Q: The target is a ribosomal subunit interface protein from Sutterellaceae: MTAQIVFHGINRSAAVEAAVNEKLEGLAKFDNQIGPCKVTVTQEGHQTMGPFTIRVDLVASGRNLIVTRTNQDVMAALTESFDTIRRSVVEEADKRRQH

The starting binder is this nanobody: DVQLVESGGGLVQPGGSLRLSCAASGFTINDYVMGWFRQAPGKEREFIGAILPGLNFAYYAVSEKGRFTISRDNSKNTLYLQMNSLRPEDTAVYYCAAADSRVIDDSPDDYDYWGQGTLVTVSS

Structure prediction before any mutation:
């Protein structure tokens, strides 16, 4: 399972691509119907060290989940984005169990 | 006491425009994912779009293709849906909804608070 990754205003990064796919694989233990994932990495303006904006569009169990996070560190923005999505997946599963 | 109240629905001709409002009380809309849904007769509730808390970022269902715009006015604690180029297929009861979340989710199950809805009828 591999994400579509798009870079705007920044060169492609193998480290970012590897981290995205690792985090996507990690979601499978919380939801066995992980579908298409698109990650957009954008560097704003003329800054060379950031900020970076990560947008994640993920299909999980038939739901479309969308989050964006901005950080001076691209890996931090990525981690924040996927942690937020993971919490949403877990919270929705808990709501369904409680009714 | 949390309350969402939609208004602005009515009868409009095909090709027309309409702006819906959703006045919120009991919470600050800029702290929540705020979304719009609709339900046509005999159909399930359909996601239209939502806006992230604290950001001017809205996500729309692909089917709407730029006809609808979500915005909010934090000073009035009010969410808006601007609908343009209306078609008979847009006839539905329109609902606003709020989720204590930082992720937009197009499933109604993620939303904790709902308004009572406002009817939009598009007919010649």
């Amino acid at each position: 399972m591999t994400a579509q990754i798009v870079f705007h205003g920044i060169n492609r990064s193998a480290a970012v691509e590897a981290a995205v796919n690792e985090k996507l694989e990690g979601l499978a233990k919380f939801d066995n119907q992980i579908g298409p994932c698109k990650v957009t990495v954008t560097q704003e303006g003329h800054q060379t060290m950031g900020p970076f904006t990560i947008r994640v569009d993920l299909v999980a169990s038939g739901r479309n989940l969308i989050v964006t996070r901005t950080n001076q560190d691209v890996m931090a923005a990525l981690t924040e984005s996927f942690d937020t999505i993971r919490r949403s997946v877990v919270e929705e599963a808990d709501k369904r169990r409680q009714h | 006491d949390v309350q969402l109240v939609e208004s602005g629905g009515g009868l409009v001709q095909p090709g027309g425009s309409l702006r819906l409002s959703c006045a919120a009380s009991g919470f600050t809309i800029n702290d929540y994912v705020m979304g719009w849904f609709r339900q046509a007769p005999g159909k399930e509730r359909e996601f239209i779009g939502a806006i992230l808390p604290g950001l001017n970022f809205a996500y729309y269902a692909v089917s709407e293709k730029g006809r609808f715009t979500i915005s909010r006015d934090n000073s009035k604690n009010t969410l808006y849906l601007q609908m343009n180029s209306l078609r008979p297929e847009d006839t539905a009861v329109y609902y606003c909804a709020a989720a204590d979340s930082r992720v937009i989710d197009d499933s109604p199950d993620d939303y904790d608070y709902w308004g009572q809805g406002t009817l939009v009828t598009v007919s010649s």

A: All structures and binding effects here are computed, not measured.

Q: Numbering each chain sequentially, what does leucine in place of the binder's Tyr59, in CDR2, do?

A: The design is predicted to bind far worse. Tyr59 rests against target Ile66, and with leucine no reliable binding pose emerges.

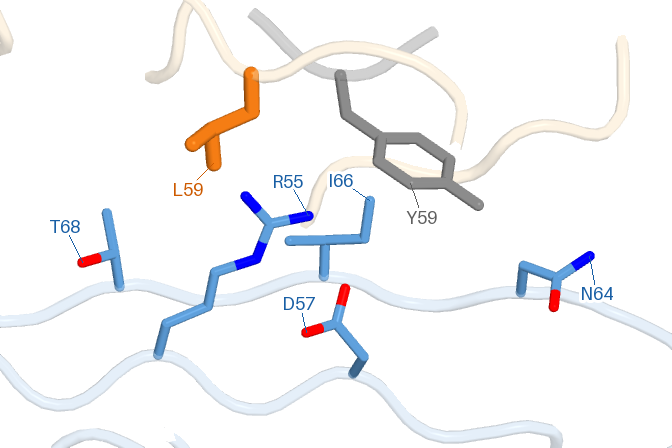
Leucine (orange) in place of Tyr59 (gray), with target Arg55, Ile66 and Thr68 in blue. The close-ups each come from a single predicted structure, whose polar contacts are dashed; the text goes by what most predictions agree on, which may be fewer bonds.

Q: What about tyrosine in place of Leu52 in CDR2, with leucine in place of Ile104 and glutamate in place of Asp112 in CDR3?

A: The predicted effect is strongly negative. Originally, Ile104 touches target Ile66 and their backbones hydrogen-bond, while Leu52 grazes the target and Asp112 makes no lasting contact. The new pose is uncertain, and no single substitution can be blamed.

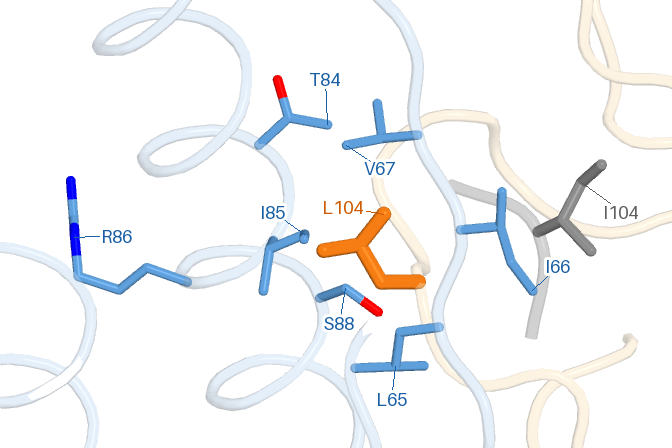
Leucine in place of Ile104, overlaid on the earlier pose, with target Leu65, Ile66 and Val67.

Q: And phenylalanine in place of Val103, in CDR3?

A: Predicted binding is much worse. Valine nestles among target Leu65, Val67, Thr84, Ile85 and Ser88, between strand and helix. Phenylalanine gives no dependable pose, perhaps because its ring is too large.

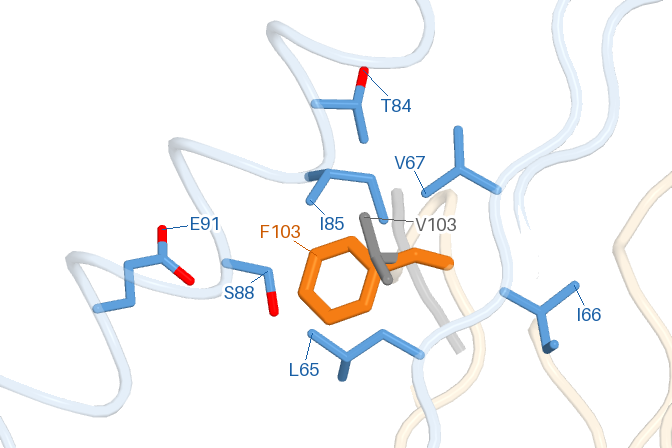
Phenylalanine in place of Val103, with target Leu65, Val67 and Ile85.

Q: How does serine in place of Tyr59 fare?

A: It is predicted to bind worse. Serine still touches target Ile66, but binder Phe57 loses target Arg55 and Ile66, although contacts form elsewhere. Tyrosine may help position that neighboring ring.

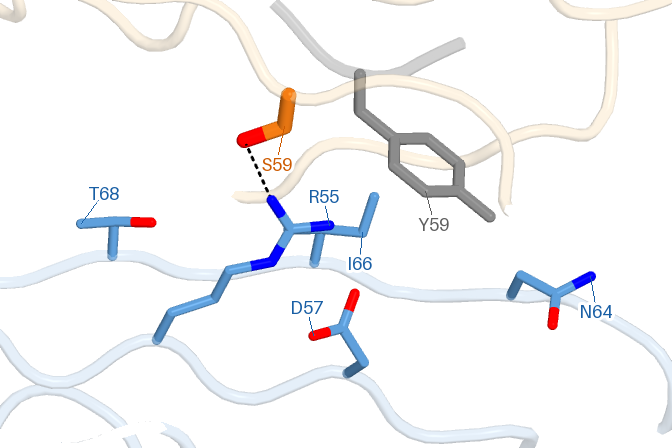
Serine in place of Tyr59, with target Arg55 and Ile66.

Q: And arginine in place of Tyr59?

A: The predicted effect is large and negative, leaving no trustworthy pose. A flexible, charged chain probably cannot match tyrosine's ring against target Ile66.

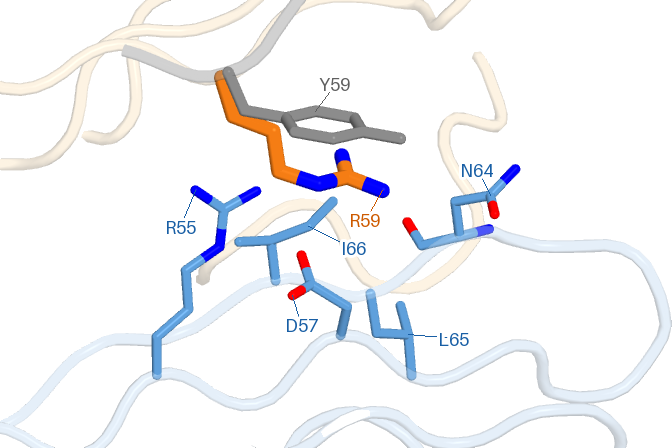
Arginine in place of Tyr59, overlaid on the earlier pose, with target Arg55, Asp57 and Ile66.

Q: What happens with leucine in place of Asp105, in CDR3?

A: This design is predicted to bind much worse. Contact with target Leu65 remains, the salt bridge to target Arg63 goes, and binder Asp106 loses its backbone pairing with target Asn64. Leucine's bulk may disturb that pairing.

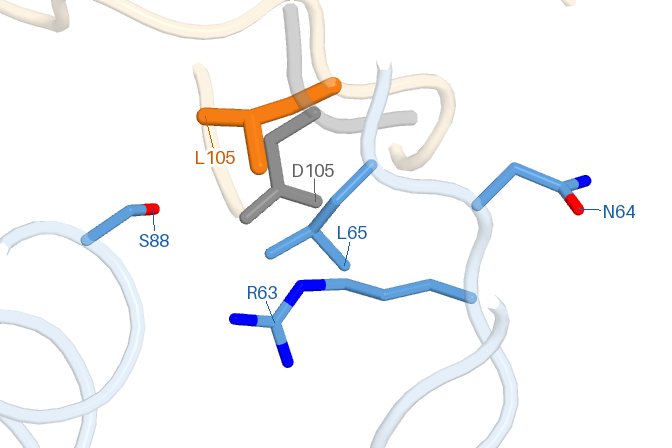
Leucine in place of Asp105, with target Arg63, Asn64 and Leu65.

Q: And tyrosine in place of Arg102, also in CDR3?

A: The predicted effect is negative. Tyrosine keeps touching target Arg69 and removes a positive charge near target Arg69 and Arg87. However, binder Phe57 loses target Thr68, which may outweigh any relief from repulsion.

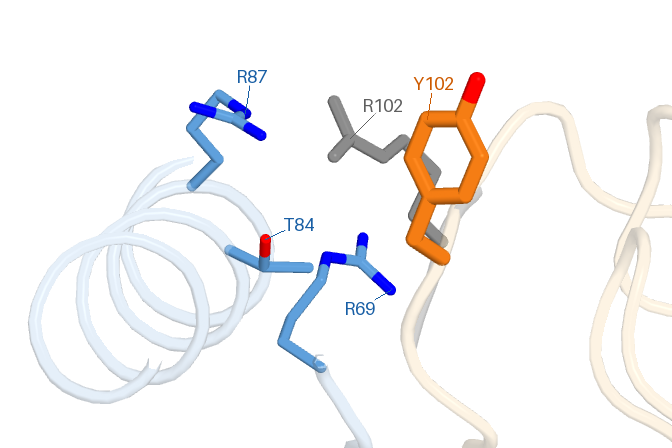
Tyrosine in place of Arg102, with target Arg69, Thr84 and Arg87.

Q: What does isoleucine in place of Phe57, in CDR2, do?

A: It makes predicted binding far worse. Phenylalanine lies across target Arg55, Ile66 and Thr68, whereas isoleucine leaves the pose unresolved. That strand surface may need a broad, flat side chain.

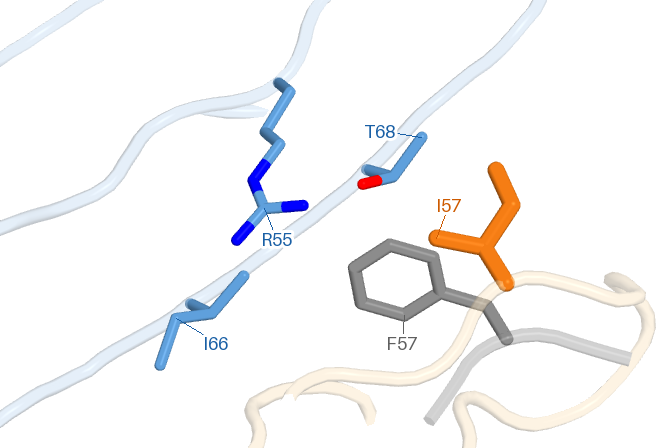
Isoleucine in place of Phe57, with target Arg55, Ile66 and Thr68.

Q: And glutamine in place of Leu55, in the same loop?

A: The design is predicted to bind better and becomes the running best. Leucine only brushes target Thr68. Glutamine settles against it and hydrogen-bonds to its backbone, which a hydrocarbon side chain cannot do and which plausibly explains the gain.

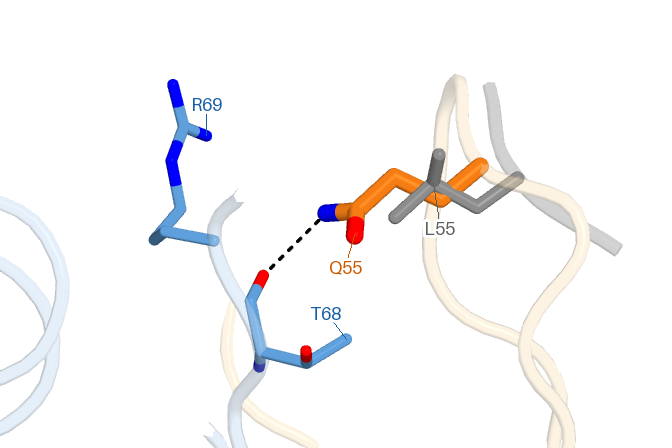
Glutamine in place of Leu55, with target Thr68 and Arg69.

Q: What about asparagine in place of Leu52, lysine in place of Arg102 and, in CDR3, glutamate in place of Asp110?

A: Against the running best, the predicted effect is strongly negative. Asn52 trades packing for hydrogen bonds to target Ile66 and Thr68, Lys102 remains a like charge near target Arg69, and Glu110 gains salt bridges to target Arg63 and Lys95. Meanwhile, binder Gln55 loses its hydrogen bond and Phe57 much of its packing, possibly costing more than the new bonds provide.

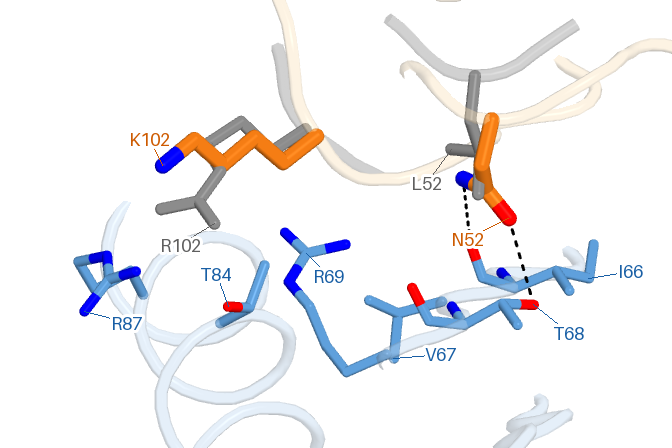
Asparagine in place of Leu52 and lysine in place of Arg102, with target Ile66, Thr68 and Arg69.

Q: How does serine in place of Asp105 fare?

A: The predicted effect is positive, so Ser105 joins Gln55 in the running best. Serine gives up the salt bridge to target Arg63 and only skims the surface, while binder Asp110 now meets Arg63. Compactness seems to matter more here than charge.

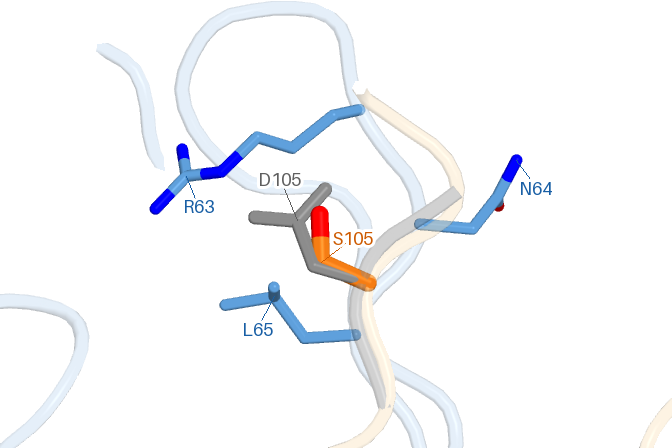
Serine in place of Asp105, with target Arg63, Asn64 and Leu65.

Q: And histidine in place of Phe57, lysine in place of Arg102 and tyrosine in place of Asp106?

A: Together they are predicted to bind far worse, with no convincing pose. Lysine keeps the positive charge, while the other substitutions alter Phe57's packing ring and Asp106, CDR3's hydrogen-bond partner for target Asn64. This design cannot separate their effects.

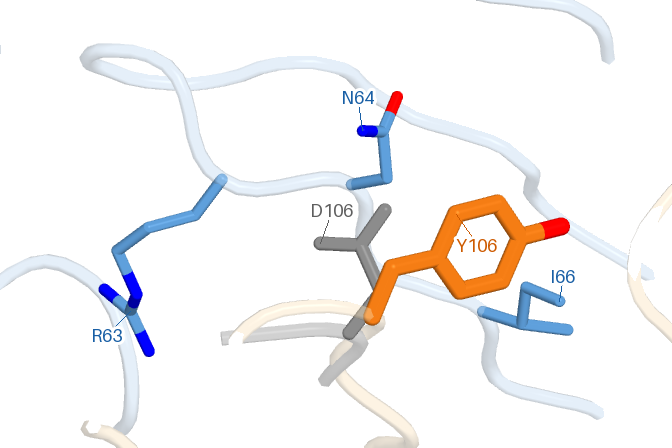
Tyrosine in place of Asp106, with target Arg63, Asn64 and Ile66.

Q: What about glycine in place of Gln55, arginine in place of Ala58 and glycine in place of Asp109?

A: Predicted binding is much worse. The pose moves, Gly55 lacks the hydrogen bond to target Thr68, and Arg58, like alanine, finds no stable partner. Gly109's backbone, in CDR3, gains a bond to target Lys95, apparently without compensating.

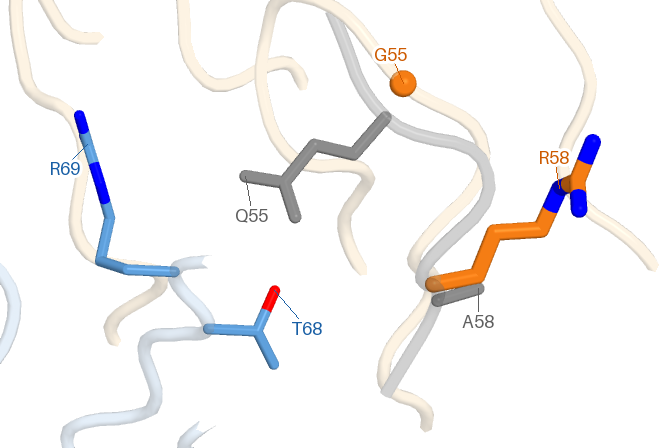
Glycine in place of Gln55 and arginine in place of Ala58, with target Thr68 and Arg69.

Q: And tyrosine in place of Asp106 alone?

A: The predicted effect is again strongly negative. Aspartate hydrogen-bonds to both the backbone and side chain of target Asn64. Tyrosine yields no reliable pose, probably being too bulky for that close network.

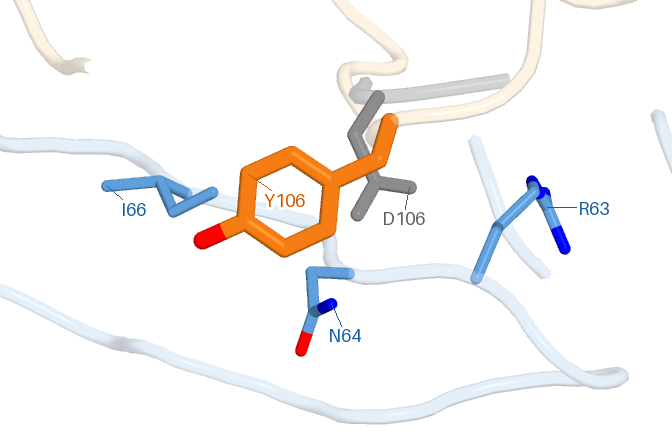
Tyrosine in place of Asp106, overlaid on the earlier pose, with target Arg63 and Asn64.

Q: What does valine in place of Ala58, in CDR2, do?

A: The predicted effect is roughly neutral, and the running best keeps alanine. Neither residue consistently touches the target.

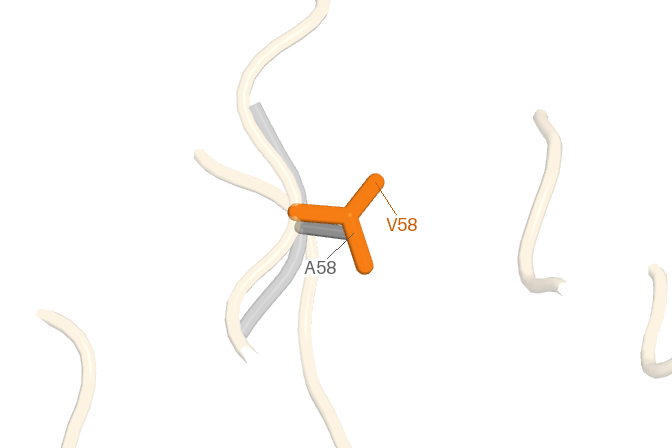
Valine in place of Ala58, with no target residue close enough to draw.

Q: And isoleucine in place of Asp110?

A: It is predicted to bind far worse. Isoleucine touches target Glu92 but forfeits aspartate's salt bridge to target Arg63. A new bridge from binder Asp112 to target Lys95 seems not to cover that loss.

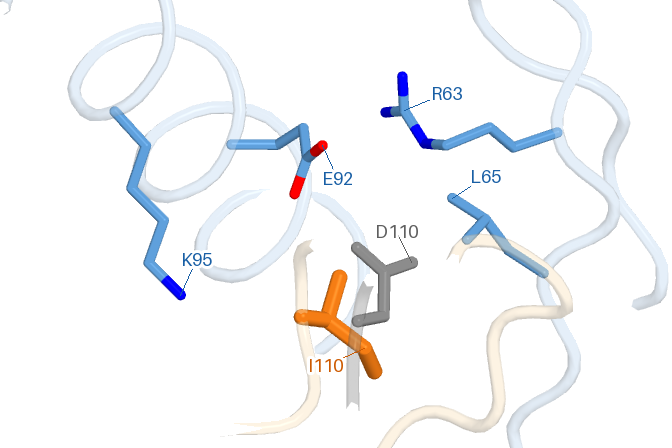
Isoleucine in place of Asp110, with target Arg63, Glu92 and Lys95.

Q: What about asparagine in place of Asp100, glutamate in place of Arg102 and alanine in place of Pro108, all in CDR3?

A: The design is predicted to bind better, and all three enter the running best. Where arginine faces like charges, Glu102 forms salt bridges with target Arg69 and Arg87 and touches target Thr84. Binder positions 100 and 108 lack steady contacts before and after, so the charge reversal is the likeliest cause, though no design isolates it.

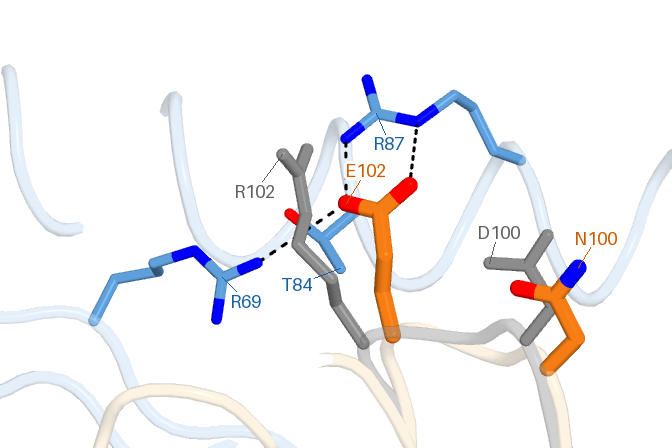
Glutamate in place of Arg102 and asparagine in place of Asp100, with target Arg69, Thr84 and Arg87.

Q: And threonine in place of Ile104, tyrosine in place of Ser105 and arginine in place of Asp110?

A: The predicted effect is large and negative, and the pose is uncertain. Threonine offers target Ile66 less hydrophobic surface, tyrosine adds bulk, and arginine cannot form aspartate's salt bridge with target Arg63. Any of these could contribute.

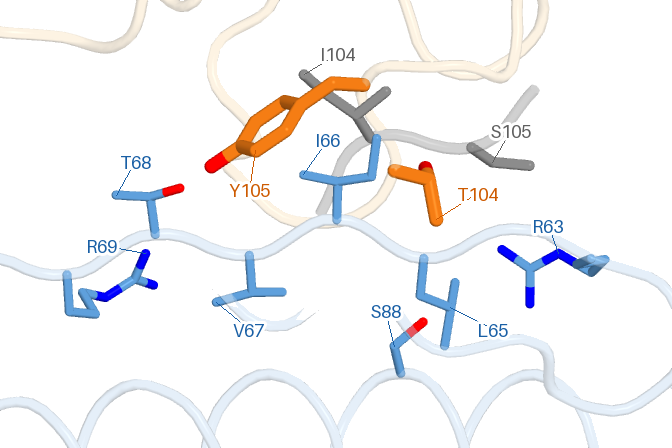
Threonine in place of Ile104 and tyrosine in place of Ser105, with target Arg63, Leu65 and Ile66.

Q: Which design is best overall?

A: The one carrying Gln55, Asn100, Glu102, Ser105 and Ala108. It has a confidently modelled interface and is predicted to bind far better than the start: DVQLVESGGGLVQPGGSLRLSCAASGFTINDYVMGWFRQAPGKEREFIGAILPGQNFAYYAVSEKGRFTISRDNSKNTLYLQMNSLRPEDTAVYYCAAANSEVISDSADDYDYWGQGTLVTVSS

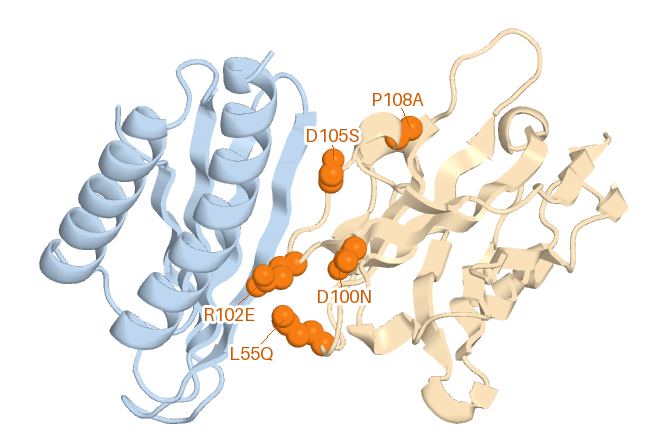
The final complex, with the target pale blue, the binder pale orange and side chains differing from the start as orange spheres.

Q: What does this target want from a binder?

A: The predictions favor a CDR3 that pairs its backbone with target Ile66 and Asn64 through Ile104 and Asp106, tucks a small hydrophobic Val103 between strand and helix, and keeps position 105 compact. They favor acidic side chains at binder positions 102 and 110, facing the target's arginines. In CDR2, they prefer aromatic Phe57 and Tyr59 over target Ile66, with Gln55 hydrogen-bonding to target Thr68.

They disfavor extra bulk at binder positions 103, 105 and 106, losing either of those CDR2 rings, and exchanging Asp110's charge for a hydrophobic side chain.